Researcher: A histidine on a helix of gamma-glutamylcyclotransferase from Phaeodactylibacter sp. marks this site, meeting several residues of a 63-residue minibinder at once.

The target sequence is: MNTNLFVYGTLLQPLTTRVGQYLRGNSELLGDAFVPGRLHDLGRYPGLWYDAGSPKRIYGQVFRLYSPEQVLKALDHYEGIDPATPSQNEYRREEVLANLNLRPTRCWCYVLNHPPDGLPEIFCGNYLDYISGSGLHRDFLDTV

The starting binder is: MRRPLRPAELLTADGRIVVISMKLFDLDTGRPSDAAYERARELGVPDPQAVIDALERFLRLLQ

This is the structural model for those sequences.
């Protein structure tokens, strides 16, 4: 099983979310990375529309999971993935190609399951920078 | 229902198993948000105790 996870939102270091702390206690941070795509504001948390052809960079981090089956099971629940209704889920977990220190690196990633038409775009592609100006996202981060 | 509910699973009034996003919960205080209760009702789970039980199962998974 692939051991690498790319995160771009509420799981980012140094955010102090409970689930982010769980991730960091069960993994090793490999470094800053980016993927091609678009980042959107879902109201209180972000979503990535992964697009290998996009010229835009979406910034995040790659973690190597010590126990990928265990950790991904917990994160799937956090992200609301119901395997019985894959078409209804807000996110899906799929493999993406992240640029980690100039190296293409295969990673699991929670990506938007549907085109984000009508959702605000986070044009800078960097969630940590974006939330400095968003009270709704900061308030949510205090709850997870 | 034949099996125990997994973390984040809810049982609907018509007997289906659905998953609720744990992003809707206040994991620090151990309480569902108002949005979690609203979402559960949209999924067909009107019993608020079911939402609390799902949160408790998820918190045990994180231990």
């Amino acid at each position: 099983m692939n051991t690498n996870l790319f995160v771009y939102g509420t799981l980012l270091q140094p955010l102090t979310t409970r689930v982010g702390q769980y991730l960091r206690g069960n993994s090793e941070l490999l470094g800053d990375a980016f993927v091609p795509g678009r980042l959107h504001d879902l109201g209180r948390y972000p979503g990535l529309w992964y697009d290998a052809g996009s010229p835009k960079r979406i910034y995040g981090q790659v973690f190597r999971l010590y126990s990928p089956e265990q950790v991904l099971k917990a994160l799937d629940h956090y992200e609301g993935i119901d395997p019985a209704t894959p078409s209804q889920n807000e996110y899906r977990r799929e493999e993406v190609l992240a640029n980690l220190n100039l190296r293409p690196t295969r990673c699991w990633c929670y990506v938007l399951n549907h085109p984000p038409d009508g959702l605000p775009e986070i044009f800078c592609g960097n969630y940590l920078d974006y939330i400095s100006g968003s009270g709704l996202h900061r308030d949510f981060l205090d709850t997870v | 229902m034949r099996r125990p509910l997994r973390p984040a699973e809810l049982l609907t009034a018509d007997g289906r198993i659905v998953v609720i996003s744990m992003k809707l919960f206040d994991l620090d205080t151990g309480r569902p948000s108002d949005a979690a209760y609203e979402r559960a009702r949209e999924l067909g789970v009107p019993d608020p105790q079911a939402v609390i039980d799902a949160l408790e199962r998820f918190l045990r998974l994180l231990q």

How do they fit together?

Modeller: All structures and outcomes here are computed, and none has been measured. That histidine is target His77, touched by binder Pro7, Ala8, Met22 and Phe58. The binder's second strand runs along target Gly80 to Asp82, and the loop after it reaches target Glu79, Phe140, Thr143 and Val144. Each design is compared with the parent, meaning the best design so far.

Researcher: What does Lys23Tyr do in that binder loop?

Modeller: It is predicted to impair binding. Lysine lies against target Tyr45, Tyr78 and Phe140, forms a salt bridge with Glu79 and hydrogen bonds to Tyr91. The tyrosine design has no reliable placement, but a neutral ring presumably cannot replace a flexible chain with a positive tip.

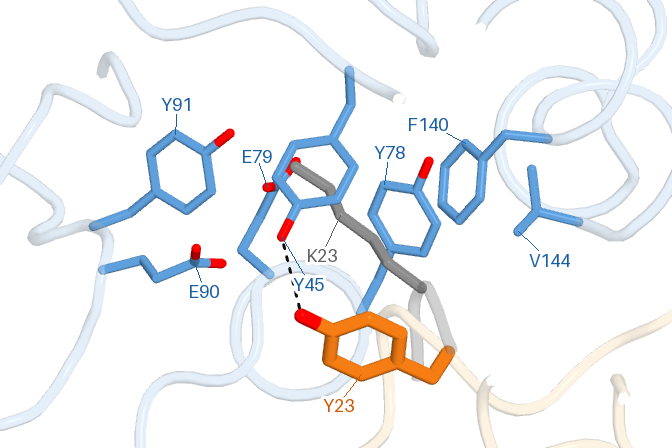
Lys23Tyr is shown near target Tyr45, Glu79 and Tyr91, with the old side chain gray, the new one orange and target residues blue. Each close-up shows one of several predicted models, with close polar atoms joined by dashes; the discussion ignores those that don't recur across predictions.

Researcher: And Val19Ile, on the binder's second strand?

Modeller: It ranks about the same, so the parent stays. Isoleucine keeps valine's packing and backbone hydrogen bond with target Asp82 but leaves Gly80 and Ile81. Binder Ser21 also loses its hydrogen bond to target Tyr78, and binder Leu27 its contact with target Arg18, which suggests these are dispensable.

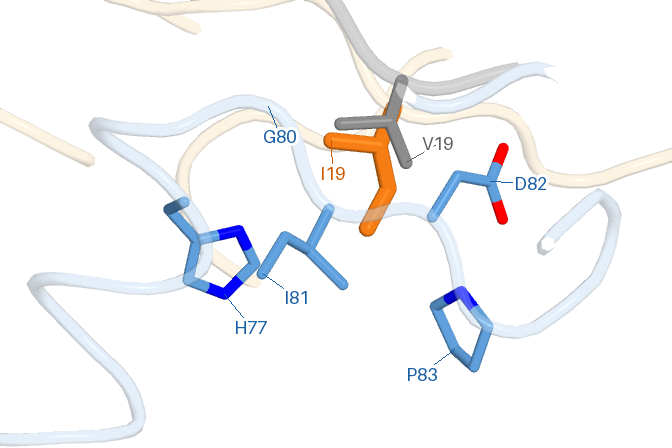
Val19Ile is shown beside target Gly80, Ile81 and Asp82.

Researcher: How does Leu61Glu fare, on the binder's second helix?

Modeller: It ranks far better and becomes the parent. Leucine only rests against target Ala74. Glutamate preserves that contact and adds a hydrogen bond to target His77, although binder Val19 parts from target Gly80. Its methylene groups probably supply enough packing while the carboxylate gives the histidine a polar partner.

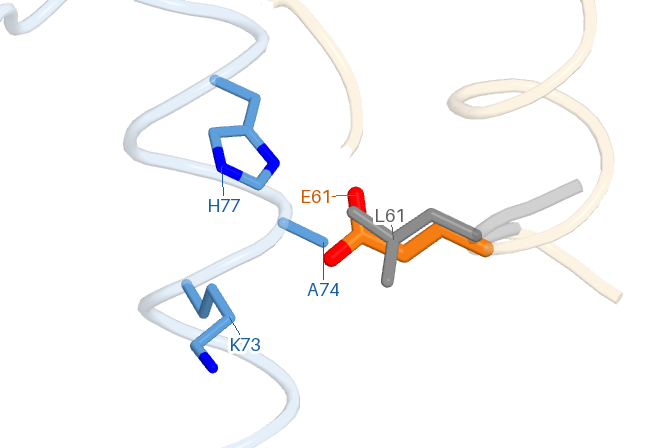
Leu61Glu is shown with target Lys73, Ala74 and His77.

Researcher: What about Lys23Met?

Modeller: That edit is predicted to be very damaging, and the binder cannot be placed with confidence. Methionine resembles lysine's greasy stem but lacks the amine that engages target Glu79 and Tyr91. Together with the tyrosine result, this suggests that packing alone is insufficient here.

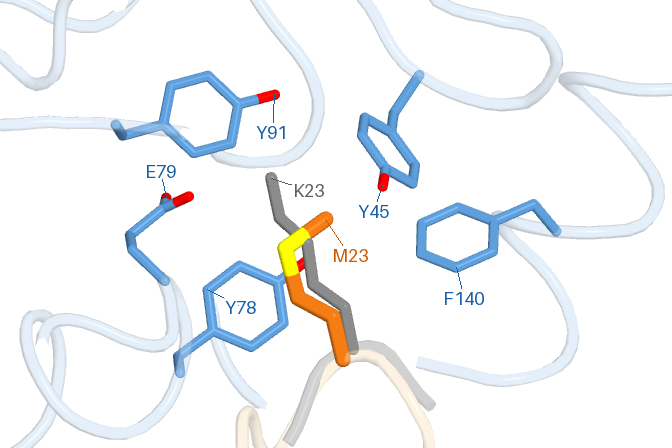
Lys23Met is shown among target Tyr45, Tyr78, Glu79, Tyr91 and Phe140.

Researcher: What happens with Leu62Lys, near the end of the second helix?

Modeller: It ranks far worse. Leucine sits against the ring of target Tyr22, whereas the lysine design has no trustworthy bound arrangement. A charged side chain may be a poor match for this hydrophobic contact.

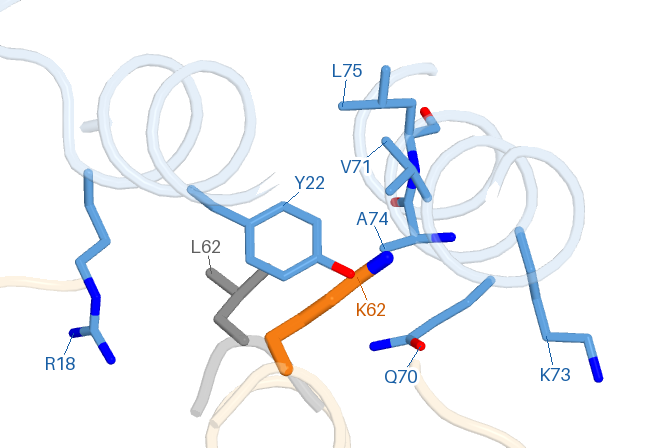
Leu62Lys is overlaid on the parent's pose near target Arg18, Tyr22 and Ala74.

Researcher: And Leu62Phe at the same position?

Modeller: It is predicted to impair binding severely, again leaving the new contacts uncertain. Phenylalanine is hydrophobic, so charge cannot explain both results. The space beside target Tyr22 may favor leucine's size and branched shape.

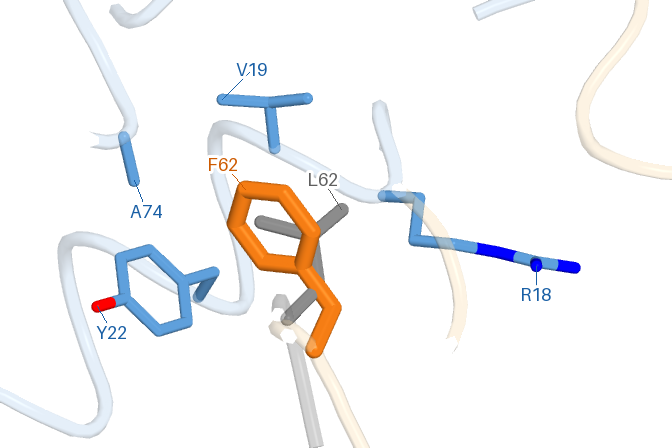
Leu62Phe is shown with target Arg18, Val19, Tyr22 and Ala74.

Researcher: What does Leu27Arg do, in the loop after the second strand?

Modeller: The design ranks far below the parent. Leucine touches target Arg18 and Val144, while its backbone hydrogen bonds to that of Thr143. No dependable pose emerges with arginine, so repulsion from target Arg18 is only a possible explanation.

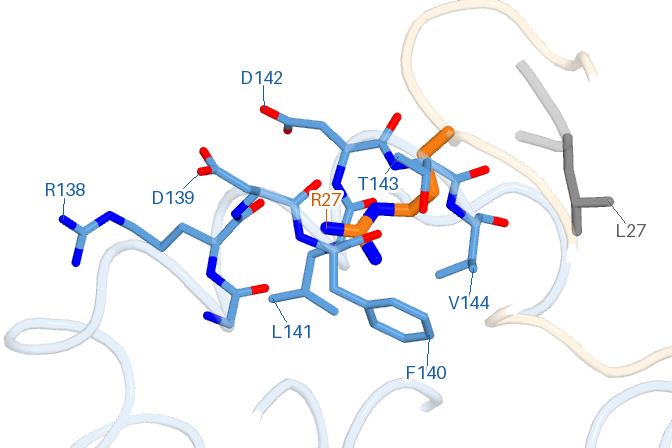
Leu27Arg is overlaid on the parent's pose beside target Asp142, Thr143 and Val144.

Researcher: How about Met22Asp, earlier in that loop?

Modeller: It is predicted to be strongly damaging. Methionine lies across target His77 and Tyr78, with a hydrogen bond between its backbone and the histidine's. The new design's placement is unclear, but short, charged aspartate would likely cover those rings poorly and be costly to bury.

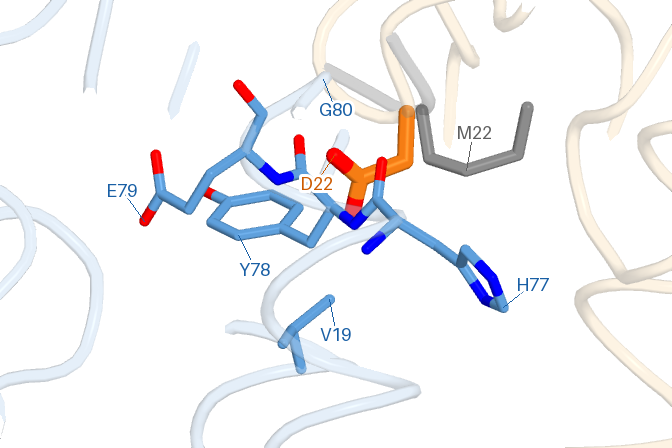
Met22Asp is overlaid on the parent's pose near target His77, Tyr78 and Glu79.

Researcher: Back on the binder's strand, what about Val19Phe?

Modeller: It ranks worse. Valine touches target Asp82 and makes a backbone hydrogen bond to it. Phenylalanine spreads over target His77, Ile81, Asp82 and Pro83, but that bond disappears, as does the one from binder Pro7's backbone to target His77. Valine and isoleucine both branch close to the backbone, which may hold the strand in a more suitable shape.

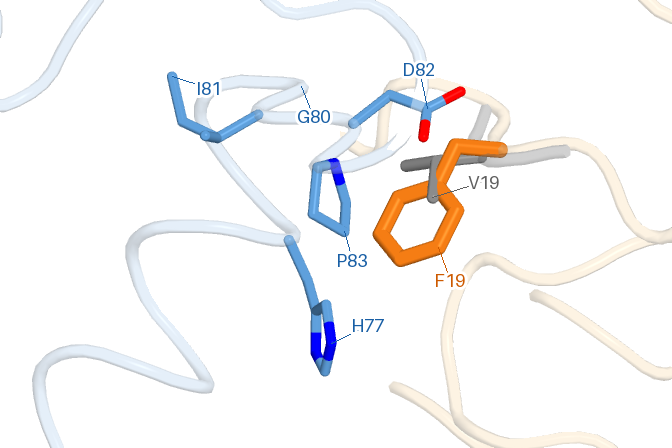
Val19Phe is shown with target His77, Ile81, Asp82 and Pro83.

Researcher: What comes of the loop edit Asp28Gln?

Modeller: It is predicted to improve binding greatly, and joins Glu61 in the parent. Aspartate only grazes target Arg18, Asp142 and Thr143. Glutamine settles against Asp142 and Thr143, hydrogen bonds to the backbones of Asp142 and Val144, and pairs its own backbone with Thr143's. A longer, neutral amide can donate hydrogen bonds, which probably suits this acidic stretch. Contacts shift elsewhere too: binder Val19 regains target Gly80, while binder Pro7 and Met22 lose their backbone bonds to target His77.

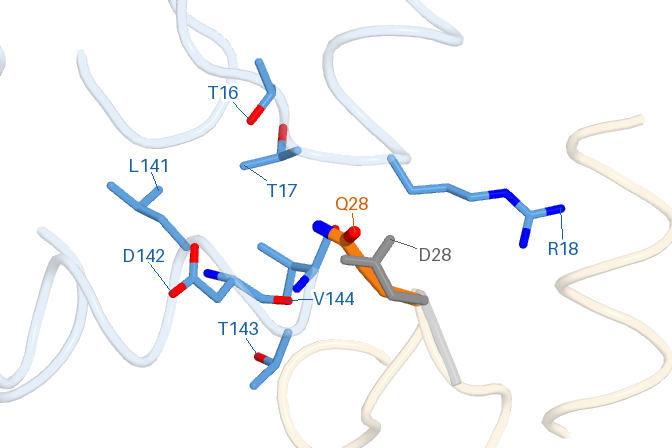
Asp28Gln is shown with target Arg18, Asp142, Thr143 and Val144.

Researcher: And nearby Asp26Gly?

Modeller: This design ranks far worse and has no convincing placement. Aspartate leans on target Thr143. Glycine removes that side chain and adds flexibility, which may unsettle the loop carrying binder Leu27 and Gln28.

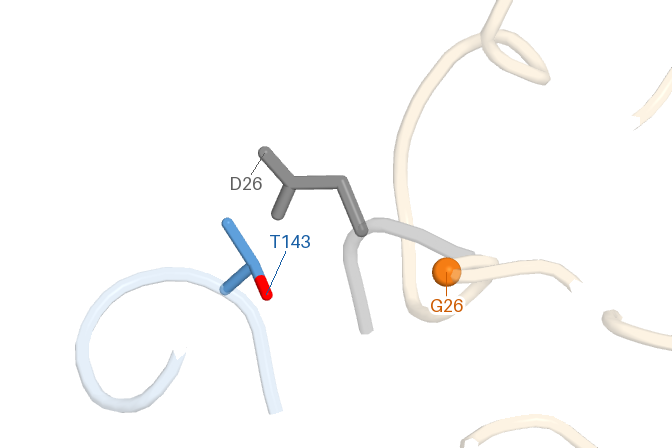
Asp26Gly is overlaid on the parent's pose beside target Thr143.

Researcher: What does Phe58Ile do on the second helix?

Modeller: It is predicted to impair binding sharply. Phenylalanine nestles against target Val19, His77 and Tyr78, whereas isoleucine makes no consistent contact. Binder Glu61 also loses its hold on target Ala74 and His77, and binder Pro7 stops packing against that histidine. The ring's reach and flat face appear to support the surrounding interface.

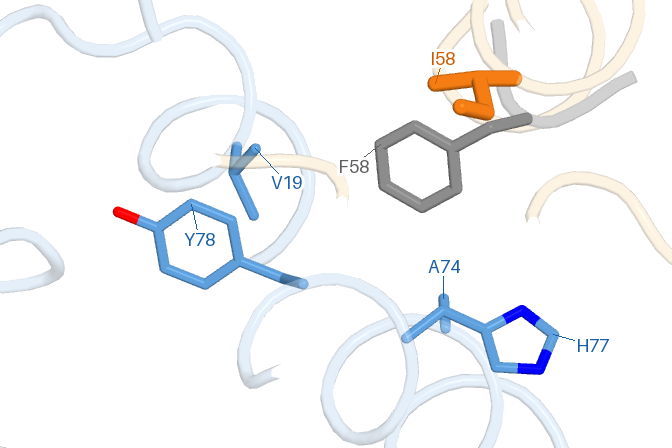
Phe58Ile is shown among target Val19, Ala74, His77 and Tyr78.

Researcher: How does Pro7Thr fare, in the loop near the binder's N terminus?

Modeller: It ranks much worse. Proline's packing against target His77 gives way to a hydrogen bond from threonine, and binder Glu61 loses its own bond to that histidine. Binder Arg6 also ends up near the like charge of target Lys73. The new bond apparently cannot make up for these changes or for proline's rigidity.

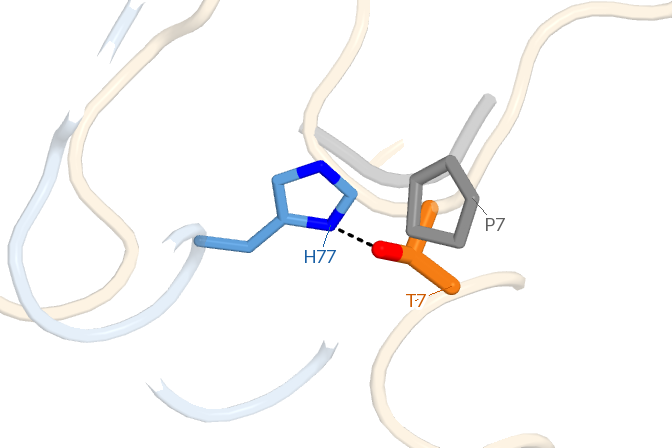
Pro7Thr is shown beside target His77.

Researcher: What about Glu61Asp?

Modeller: It is predicted to be damaging. Glutamate reaches target Ala74 and His77, but aspartate merely brushes Tyr22. Binder Phe58 loses target Tyr78, and binder Arg6 again approaches target Lys73, although binder Pro7 and Met22 recover their backbone bonds to the histidine. With the charge unchanged, length seems to matter: aspartate is one methylene shorter.

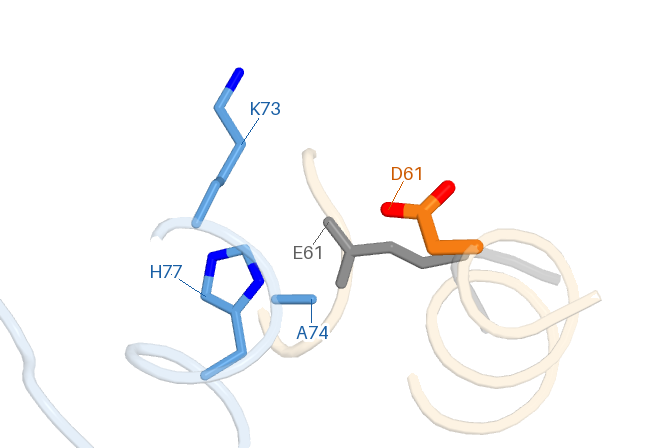
Glu61Asp is shown with target Lys73, Ala74 and His77.

Researcher: How does Leu27Arg do with Gln28 in the parent?

Modeller: Once more it ranks far worse. Arginine hydrogen bonds to the backbones of target Thr16, Asp142 and Val144, but gives up leucine's packing with Tyr78 and backbone bond to Arg18. Binder Met22 also leaves target Tyr78, and binder Gln28 loses its backbone pairing with target Thr143. The added polar contacts seem to cost the loop its fit.

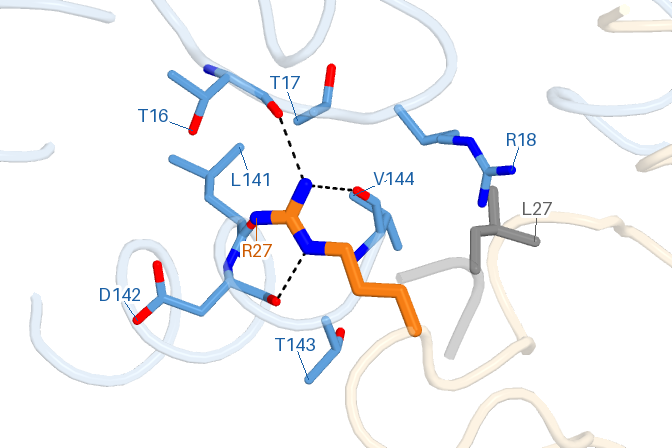
Leu27Arg is shown with target Thr16, Arg18, Asp142, Thr143 and Val144.

Researcher: And Arg6Glu, in the N-terminal loop?

Modeller: It is predicted to be advantageous and is carried forward. Arginine has no lasting contact with the target, while glutamate forms a salt bridge with target Lys73, so charge complementarity is the likely reason. The backbone bonds from binder Pro7 and Met22 to target His77 also return, as does binder Leu27's packing against target Arg18.

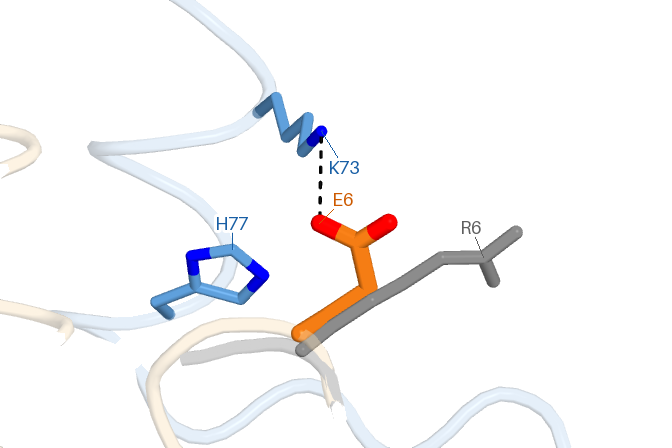
Arg6Glu is shown with target Lys73 and His77.

Researcher: Which design is best overall?

Modeller: Arg6Glu/Asp28Gln/Leu61Glu, which ranks far better than the start and has a confidently predicted interface.

Its sequence is: MRRPLEPAELLTADGRIVVISMKLFDLQTGRPSDAAYERARELGVPDPQAVIDALERFLRELQ

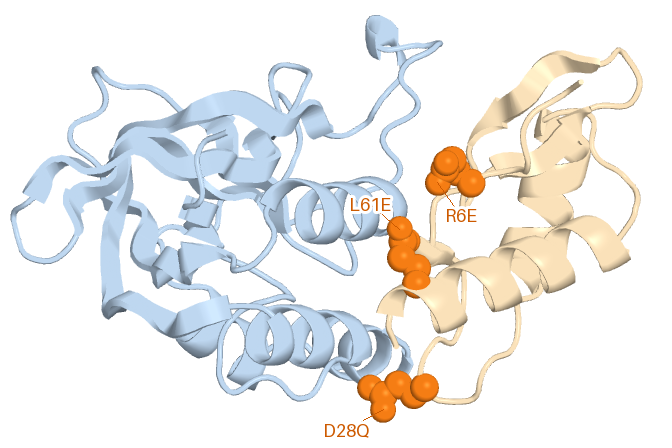
The whole final complex is shown with the target pale blue, the binder pale orange and the Arg6Glu/Asp28Gln/Leu61Glu side chains as orange spheres.

Researcher: So what does this target want from a binder?

Modeller: Around target His77 and Tyr78, the predictions favor nonpolar packing from binder Pro7, Met22 and aromatic Phe58. Leucines suit binder positions 27 and 62, and a compact branched residue at 19 preserves the backbone bond to target Asp82.

They also favor polar groups with the appropriate charge and reach: binder Glu61 for target His77, binder Glu6 for target Lys73, and binder Lys23 for target Glu79 and Tyr91. Along target Asp142 to Val144, they prefer a neutral amide at binder position 28, with Asp26 retained.

In the binder, they argue against removing the charge at 23, introducing charge at 22, 27 or 62, placing a large ring at 19 or 62, shortening 58 or 61, and loosening the loops at 7 or 26. Extra contacts alone do not guarantee a better rank, especially when they displace the existing ones around target His77 and Tyr78.